The target is a GAF domain-containing protein from Alphaproteobacteria: MTDFTGPLADFDRALSLAATPDAPFDALLELTRAVVGTKLFTFMTADMKTETASRSYTSHPVEYPVSGTKPIHYDRWFDTVHKRRECFVANTLVDIDTVFPDAELIGRLGCGSVINLPVVLGDTLVGTVNMLDVEHHYTPERVALAKAWLSVPAKAAYLASRALG

The starting design is a minibinder of 67 residues: SDEDLSSLSLAEKKALFRRLRIEFARKNGIRPDPRFDRMVRETLAALTEEELDEYIEMLRSGDFQYI

The predicted pose of the binder on its target:
Amino acid sequence: MTDFTGPLADFDRALSLAATPDAPFDALLELTRAVVGTKLFTFMTADMKTETASRSYTSHPVEYPVSGTKPIHYDRWFDTVHKRRECFVANTLVDIDTVFPDAELIGRLGCGSVINLPVVLGDTLVGTVNMLDVEHHYTPERVALAKAWLSVPAKAAYLASRALG
Amino acid sequence: SDEDLSSLSLAEKKALFRRLRIEFARKNGIRPDPRFDRMVRETLAALTEEELDEYIEMLRSGDFQYI
Repeated sequence: MTDFTGPLADFDRALSLAATPDAPFDALLELTRAVVGTKLFTFMTADMKTETASRSYTSHPVEYPVSGTKPIHYDRWFDTVHKRRECFVANTLVDIDTVFPDAELIGRLGCGSVINLPVVLGDTLVGTVNMLDVEHHYTPERVALAKAWLSVPAKAAYLASRALG
Repeated sequence: SDEDLSSLSLAEKKALFRRLRIEFARKNGIRPDPRFDRMVRETLAALTEEELDEYIEMLRSGDFQYI
């Protein structure tokens, strides 16, 4: 079944009750689990004015802690999510390793596939929703579902989190 | 040699890449894992020389986050 209106209603309720900056992303994580599944979930905030990014939310704070700002590296991955405004998708650990230098840690966490979903507001990249799971998890169908059901909730979670900070 | 990849042979670039991957893992508290040594070799086999050059420059920058 590809109707996620129930989980989306739960997300809406969770946002209405959110009282901390993390609560909107907790809700987005729950919606993401329902729509596509994810073992490892982060949100990277991008600030295009300063050309920096930071991990502002994580499901795995030991391995992938919330971080301070770091410079954006302008590579083919960034071109995908920023210039083309497309998801980056990889479905094997080797394919991840061709782009991500931390693929060893990703593998130790039981993951081997990734979606980075760009979040764009005001014609500007403001972040990515990063979903990781076992190898081959993010099929074209799951990528399509993530885009259809998570794009607007990701913007809402980002804005709600900022309003509550 | 750190500043000019054009002076390195492909073999020298691959050796540099492996060294930089070890340094990255150490800086980030990732213990050596022989299971992933094969992954790095497979990655090297999959990269074009242009992609390898980009990756080396990314590793030299020292700070990057994708997730």

The site centres on the target's stretch from Leu93 to Arg108, where nonpolar side chains mingle with charged ones. The binder's second helix lies against target Leu93, Val94, Asp97 and Thr98, its third helix covers target Pro101, and its tail reaches toward target Trp77 and Phe100. All structures and binding outcomes here are computed rather than measured. Each candidate is made from, and compared with, the baseline, meaning the best design so far.

## Candidate 1: R31T

The R31T variant is predicted to bind about as strongly as the baseline and is set aside. Binder Arg31, in a loop, only grazes target Arg108, and threonine finds no lasting partner. Removing a positive charge near another might relieve repulsion, but this encounter seems too slight to matter.

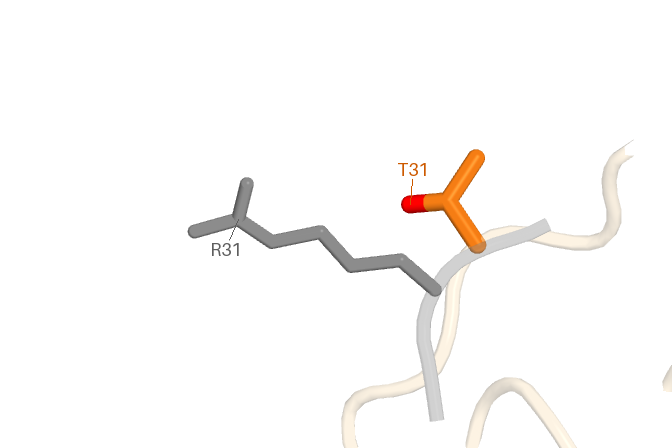
R31T, with the old binder laid onto the new pose, the old side chain gray and the new orange; target residues, blue in other close-ups, are too distant to appear. The close-ups each come from a single predicted structure, whose polar contacts are dashed; the text goes by what most predictions agree on, which may be fewer bonds.

## Candidate 2: P32Y and T43H

With P32Y and T43H, the binder is expected to bind less readily. Its loop position 32 makes no stable contact as either residue. In its second helix, Thr43 hydrogen-bonds to target Asp97, whereas histidine bonds to the backbone of target Asp97 and Thr98, and binder Met39 loses target Ala103 and Glu104. The larger ring may unseat the helix, although the two substitutions cannot be separated.

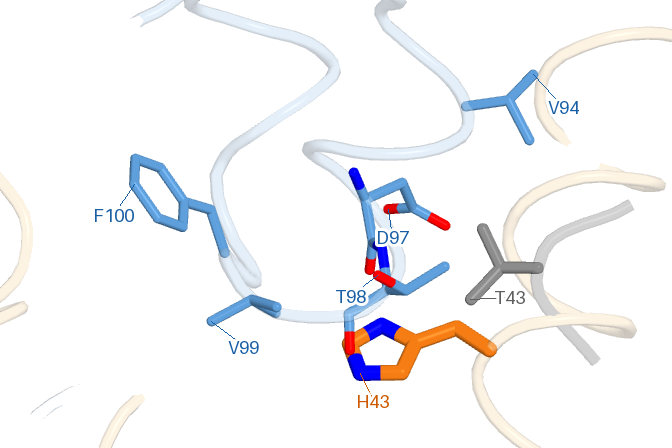
T43H beside target Val94, Asp97, Thr98, Val99 and Phe100.

## Candidate 3: F36E

The computed verdict on F36E is strongly detrimental. Binder Phe36, in the loop before the second helix, rests against target Glu104; with glutamate, the binder cannot be placed reliably at all. A plausible reason is that a broad packing surface gives way to a negative charge beside another carboxylate.

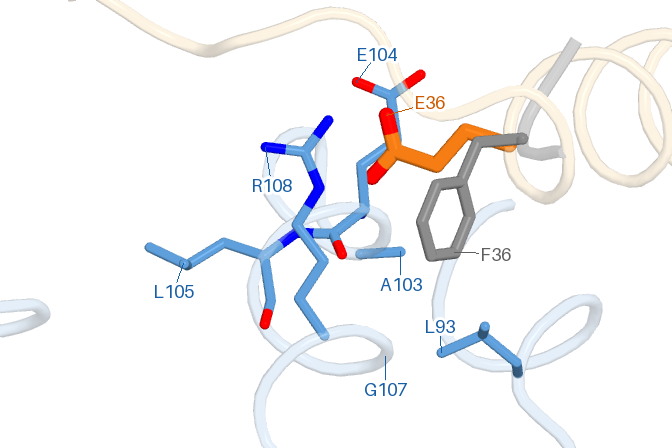
F36E laid onto the earlier design's pose, near target Leu93, Glu104 and Arg108.

## Candidate 4: I30Y and Y66L

The variant carrying I30Y and Y66L is modelled to bind about as well as the baseline, and neither substitution is kept. In the binder's loop, Tyr30 packs against target Glu104 and Leu105, which isoleucine only brushes. In its tail, Leu66 gives up tyrosine's hydrogen bond to target Asp75 and its packing against Trp77, Phe100 and Pro101. A gain may offset a loss, or both changes may matter little.

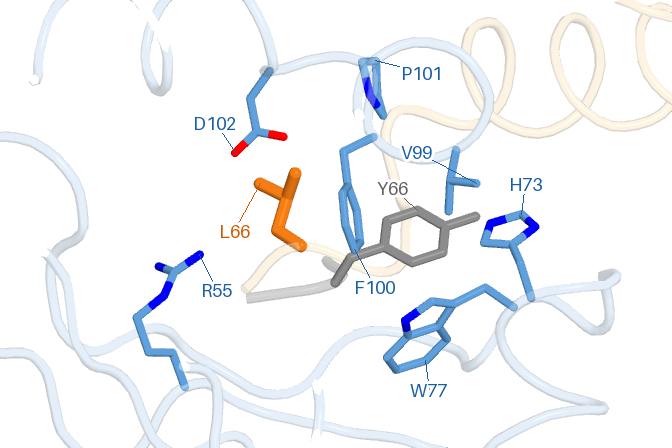
Y66L with target residues including Trp77, Phe100 and Pro101.

## Candidate 5: M39N

With M39N, predicted binding becomes far weaker. Met39, in the binder's second helix, spans target Leu93, Asp97, Ala103 and Glu104, while asparagine scarcely reaches Val94 and Asp97. Nearby, binder Glu42 loses its contact with target Val94. A short polar amide probably covers this patch poorly and is costly to remove from water.

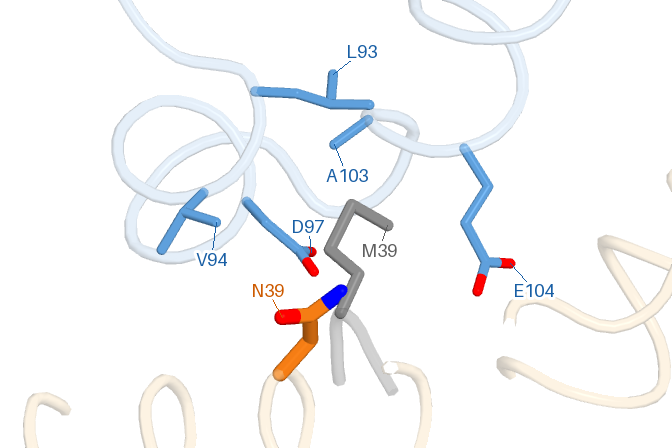
M39N facing target Leu93, Val94, Asp97, Ala103 and Glu104.

## Candidate 6: M39L and F64Y

The pairing of M39L and F64Y is predicted to be beneficial and becomes the baseline. Binder Leu39 keeps methionine's partners and adds target Val94, while binder Tyr64 lies against target Pro101 just as phenylalanine does. A branched, less flexible hydrocarbon may fit the patch better, but neither substitution is tested alone, so the credit belongs to the pair.

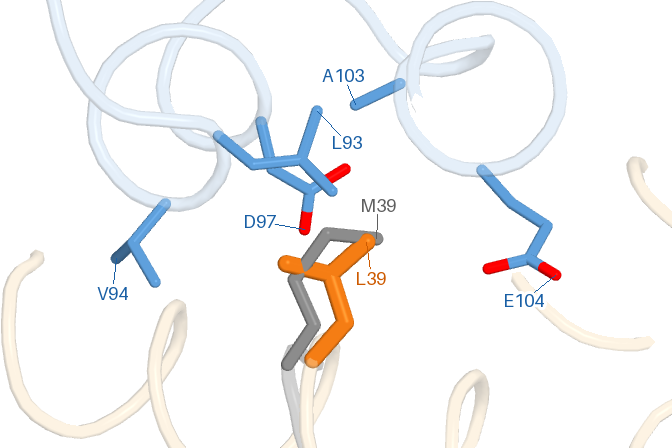
M39L among target Leu93, Val94, Asp97, Ala103 and Glu104.

## Candidate 7: R35S

The R35S variant is expected to bind about as strongly as the baseline, which stands. Binder Arg35 skims target Glu104 and Arg108 from its loop, and serine has no persistent contact. Like position 31, this one appears peripheral.

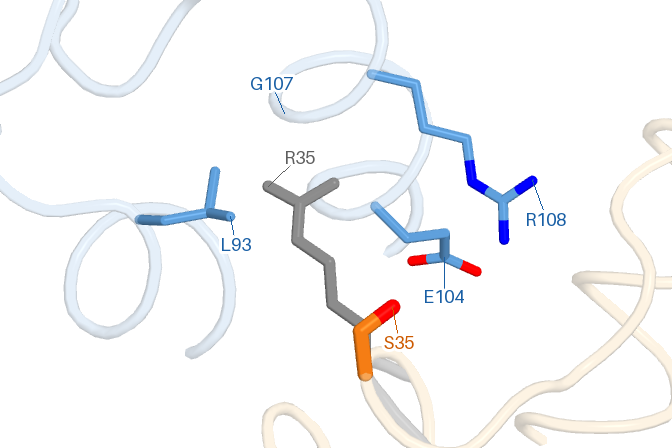
R35S near target Leu93, Glu104, Gly107 and Arg108.

## Candidate 8: V40K

With V40K, the binder is predicted to bind more readily, and the substitution is carried forward. Val40, in the binder's second helix, hardly reaches target Asp97. The longer, positively charged lysine forms a salt bridge with target Glu104. That pairing probably outweighs the lost contact between binder Leu39 and target Ala103.

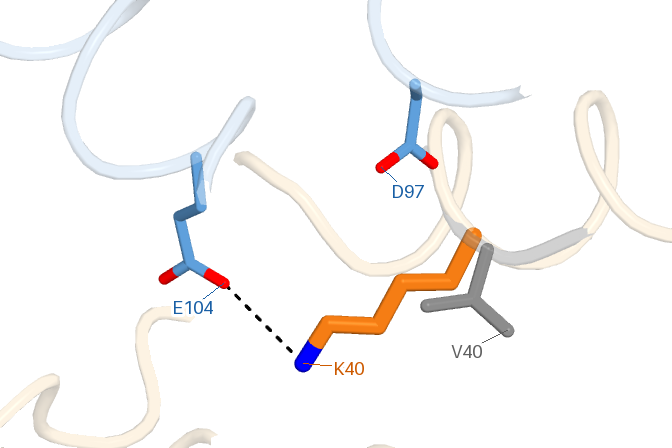
V40K with target Asp97 and Glu104.

## Candidate 9: S61A

The computed effect of S61A is inconsequential, so serine stays. At this position in the binder's third helix, both residues make only glancing contact with target His73. The hydroxyl seems to contribute little to recognition.

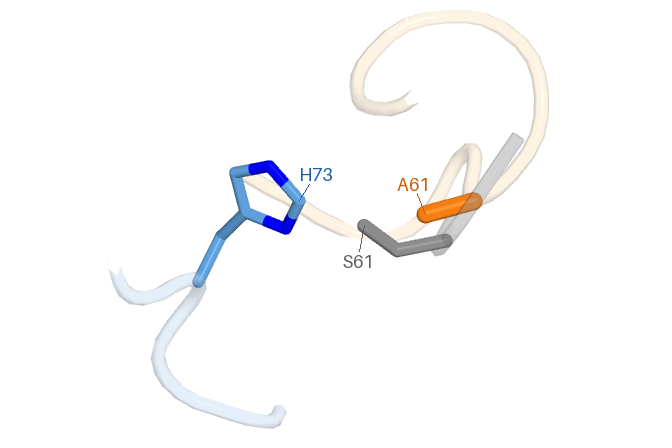
S61A beside target His73.

## Candidate 10: T43R

The T43R variant is predicted to bind far less strongly than the baseline. Binder Thr43 hydrogen-bonds to target Asp97 and fits against both Asp97 and Thr98; arginine merely skirts the target from Asp97 to Pro101. Binder Leu39 also loses target Asp97, and binder Phe36 loses target Arg108. Although its charge complements aspartate, arginine is probably too long for so close an approach.

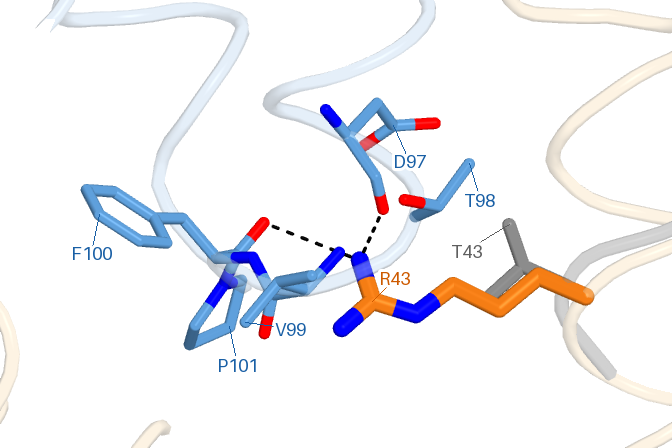
T43R along target Asp97 to Pro101, with the old binder laid onto the new pose.

## Candidate 11: I30Y

With I30Y alone, the binder is expected to bind less readily. In this baseline, binder Ile30 packs against target Asp102 and Glu104, and tyrosine shifts that contact to Glu104 and Leu105. The exchange does not clearly explain the decline. It casts doubt on tyrosine having compensated for Y66L in candidate 4, though the baseline has since changed.

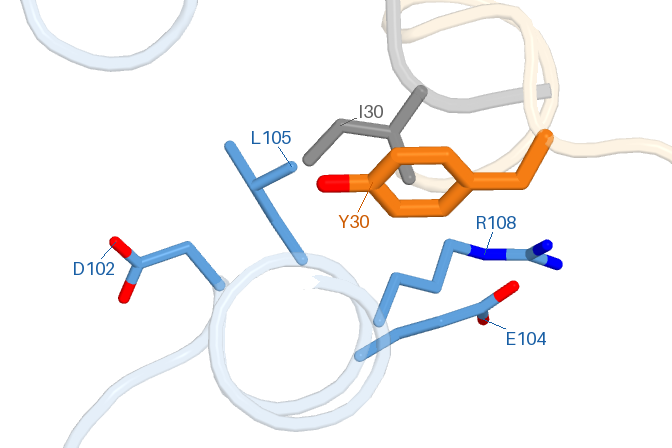
I30Y near target Asp102, Glu104, Leu105 and Arg108.

## Candidate 12: D63S

The predicted verdict on D63S is beneficial, and it joins the baseline. In the binder's tail, Asp63 forms a salt bridge with target Lys70, whereas serine hydrogen-bonds to the backbone of target Pro71. Binder Gln65 also leaves target Ser67 and Lys70 to pack against Ala53 and Ile72 and bond to the backbone of His73. Exposed salt bridges often contribute little, and surrendering this one may let the tail settle more snugly.

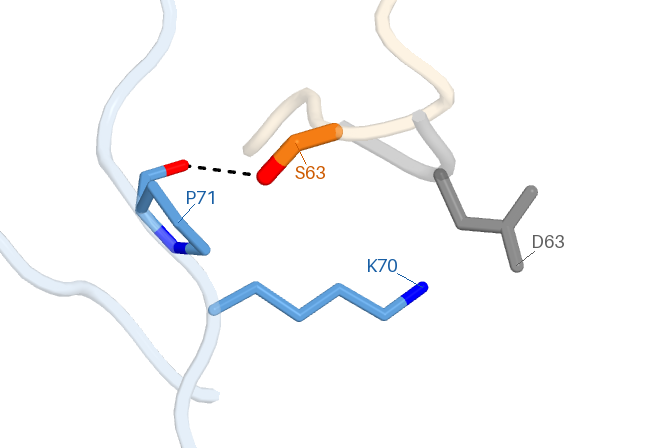
D63S beside target Lys70 and Pro71.

## Candidate 13: T43R

Made on the baseline that now carries D63S, the T43R variant is again modelled to bind far more weakly. Binder Arg43 keeps contact with target Thr98 but loses threonine's hydrogen bond and packing with Asp97, while binder Glu42 parts from target Val94. The repeat suggests a local misfit that the altered tail cannot offset.

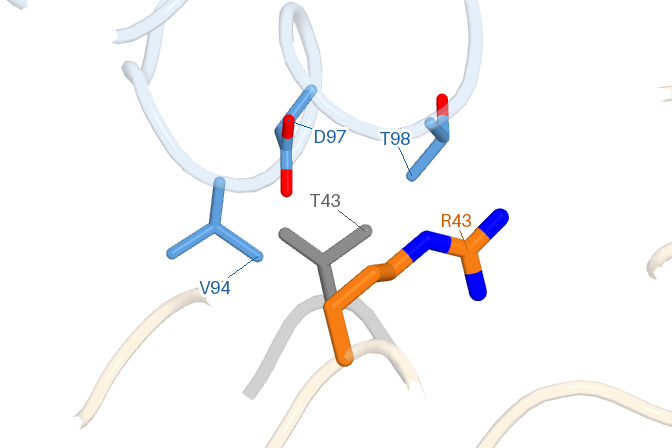
T43R facing target Val94, Asp97 and Thr98.

## Candidate 14: F24W

With F24W, the binder is predicted to bind much as before, and phenylalanine is retained. From the binder's first helix, either ring rests on target Pro101 and Asp102. Some contacts shift elsewhere, but the smaller ring apparently already covers the useful surface.

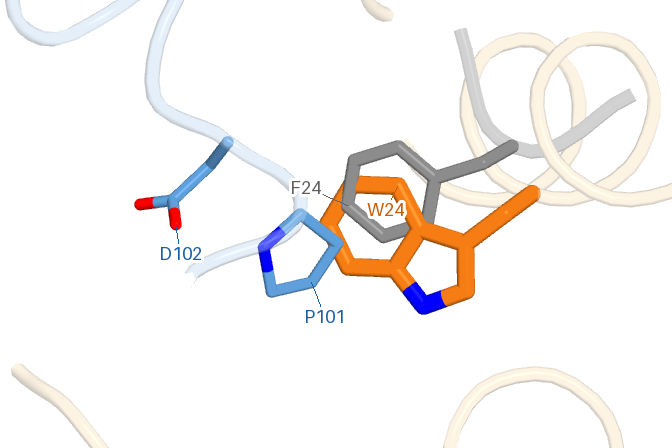
F24W against target Pro101 and Asp102.

## Candidate 15: Q65A

The computed effect of Q65A is detrimental. Gln65, in the binder's tail, nestles among target Met44, Ala53, Ile72 and Trp77 and hydrogen-bonds to the backbone of His73. Alanine touches target Trp77 and Phe100 instead. A methyl group offers neither glutamine's reach nor its amide, which probably accounts for the loss.

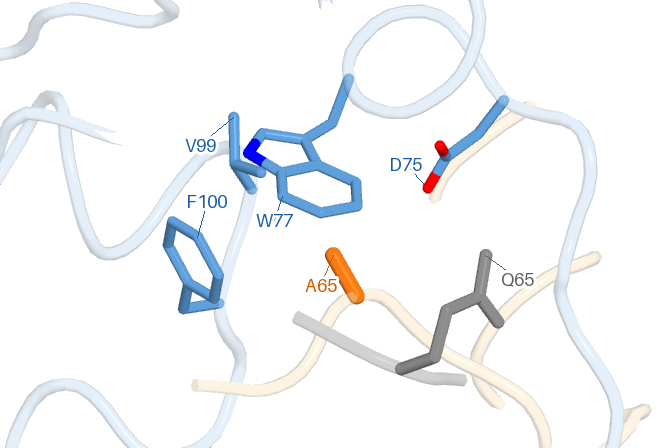
Q65A near target Asp75, Trp77, Val99 and Phe100, with the old binder laid onto the new pose.

## Candidate 16: Y55Q

The Y55Q variant is expected to bind about as strongly as the baseline and is not adopted. Tyr55, in the binder's third helix, bonds to the backbone of target Asp97 and Phe100 and lies against Thr98, Val99 and Pro101. Glutamine bonds to the backbone of target Thr98 and Val99 and still packs against Val99, while binder Arg21 picks up target Pro101 and the Asp97 backbone. These replacements may make up for the missing ring.

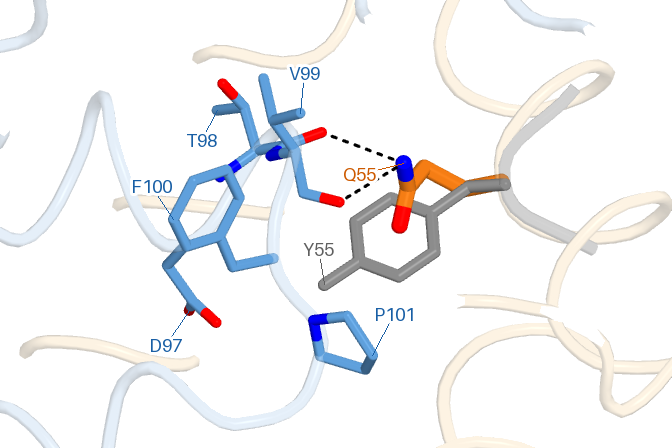
Y55Q alongside target Asp97 to Pro101.

## The final design

The best design carries M39L, V40K, D63S and F64Y and is predicted to bind far better than the starting design, with a confidently modelled interface. Its sequence is: SDEDLSSLSLAEKKALFRRLRIEFARKNGIRPDPRFDRLKRETLAALTEEELDEYIEMLRSGSYQYI

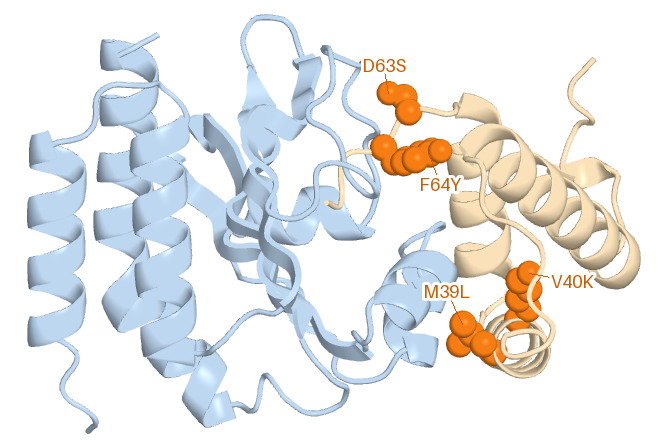
The whole final complex, with the target pale blue, the binder pale orange and the side chains that differ from the start as orange spheres.

## What the target asks of a binder

The predictions favor a second helix seated closely against the target. Binder position 43 suits a small hydrogen-bonding residue, threonine, facing target Asp97. Binder position 39 suits a nonpolar side chain such as leucine over target Leu93 and Val94, and position 40 a lysine that reaches target Glu104. In the preceding loop, the binder's Phe36 and Ile30 are preferred to the replacements tried.

In the tail, the predictions favor neutral polar side chains that bond to the target's backbone: binder Ser63 to target Pro71, and binder Gln65 to target His73. The binder's Phe24, Tyr55, Tyr64 and Tyr66 gather around target Pro101, with room for tryptophan at 24 or glutamine at 55. Binder Ile67 packs against target Phe100, Ile106 and Leu132, though its importance is untested. Binder positions 31, 35 and 61 appear tolerant.

The largest predicted losses mark what to avoid in the binder: an acid at 36, a short polar side chain at 39, and a long one at 43, even when its charge complements the target.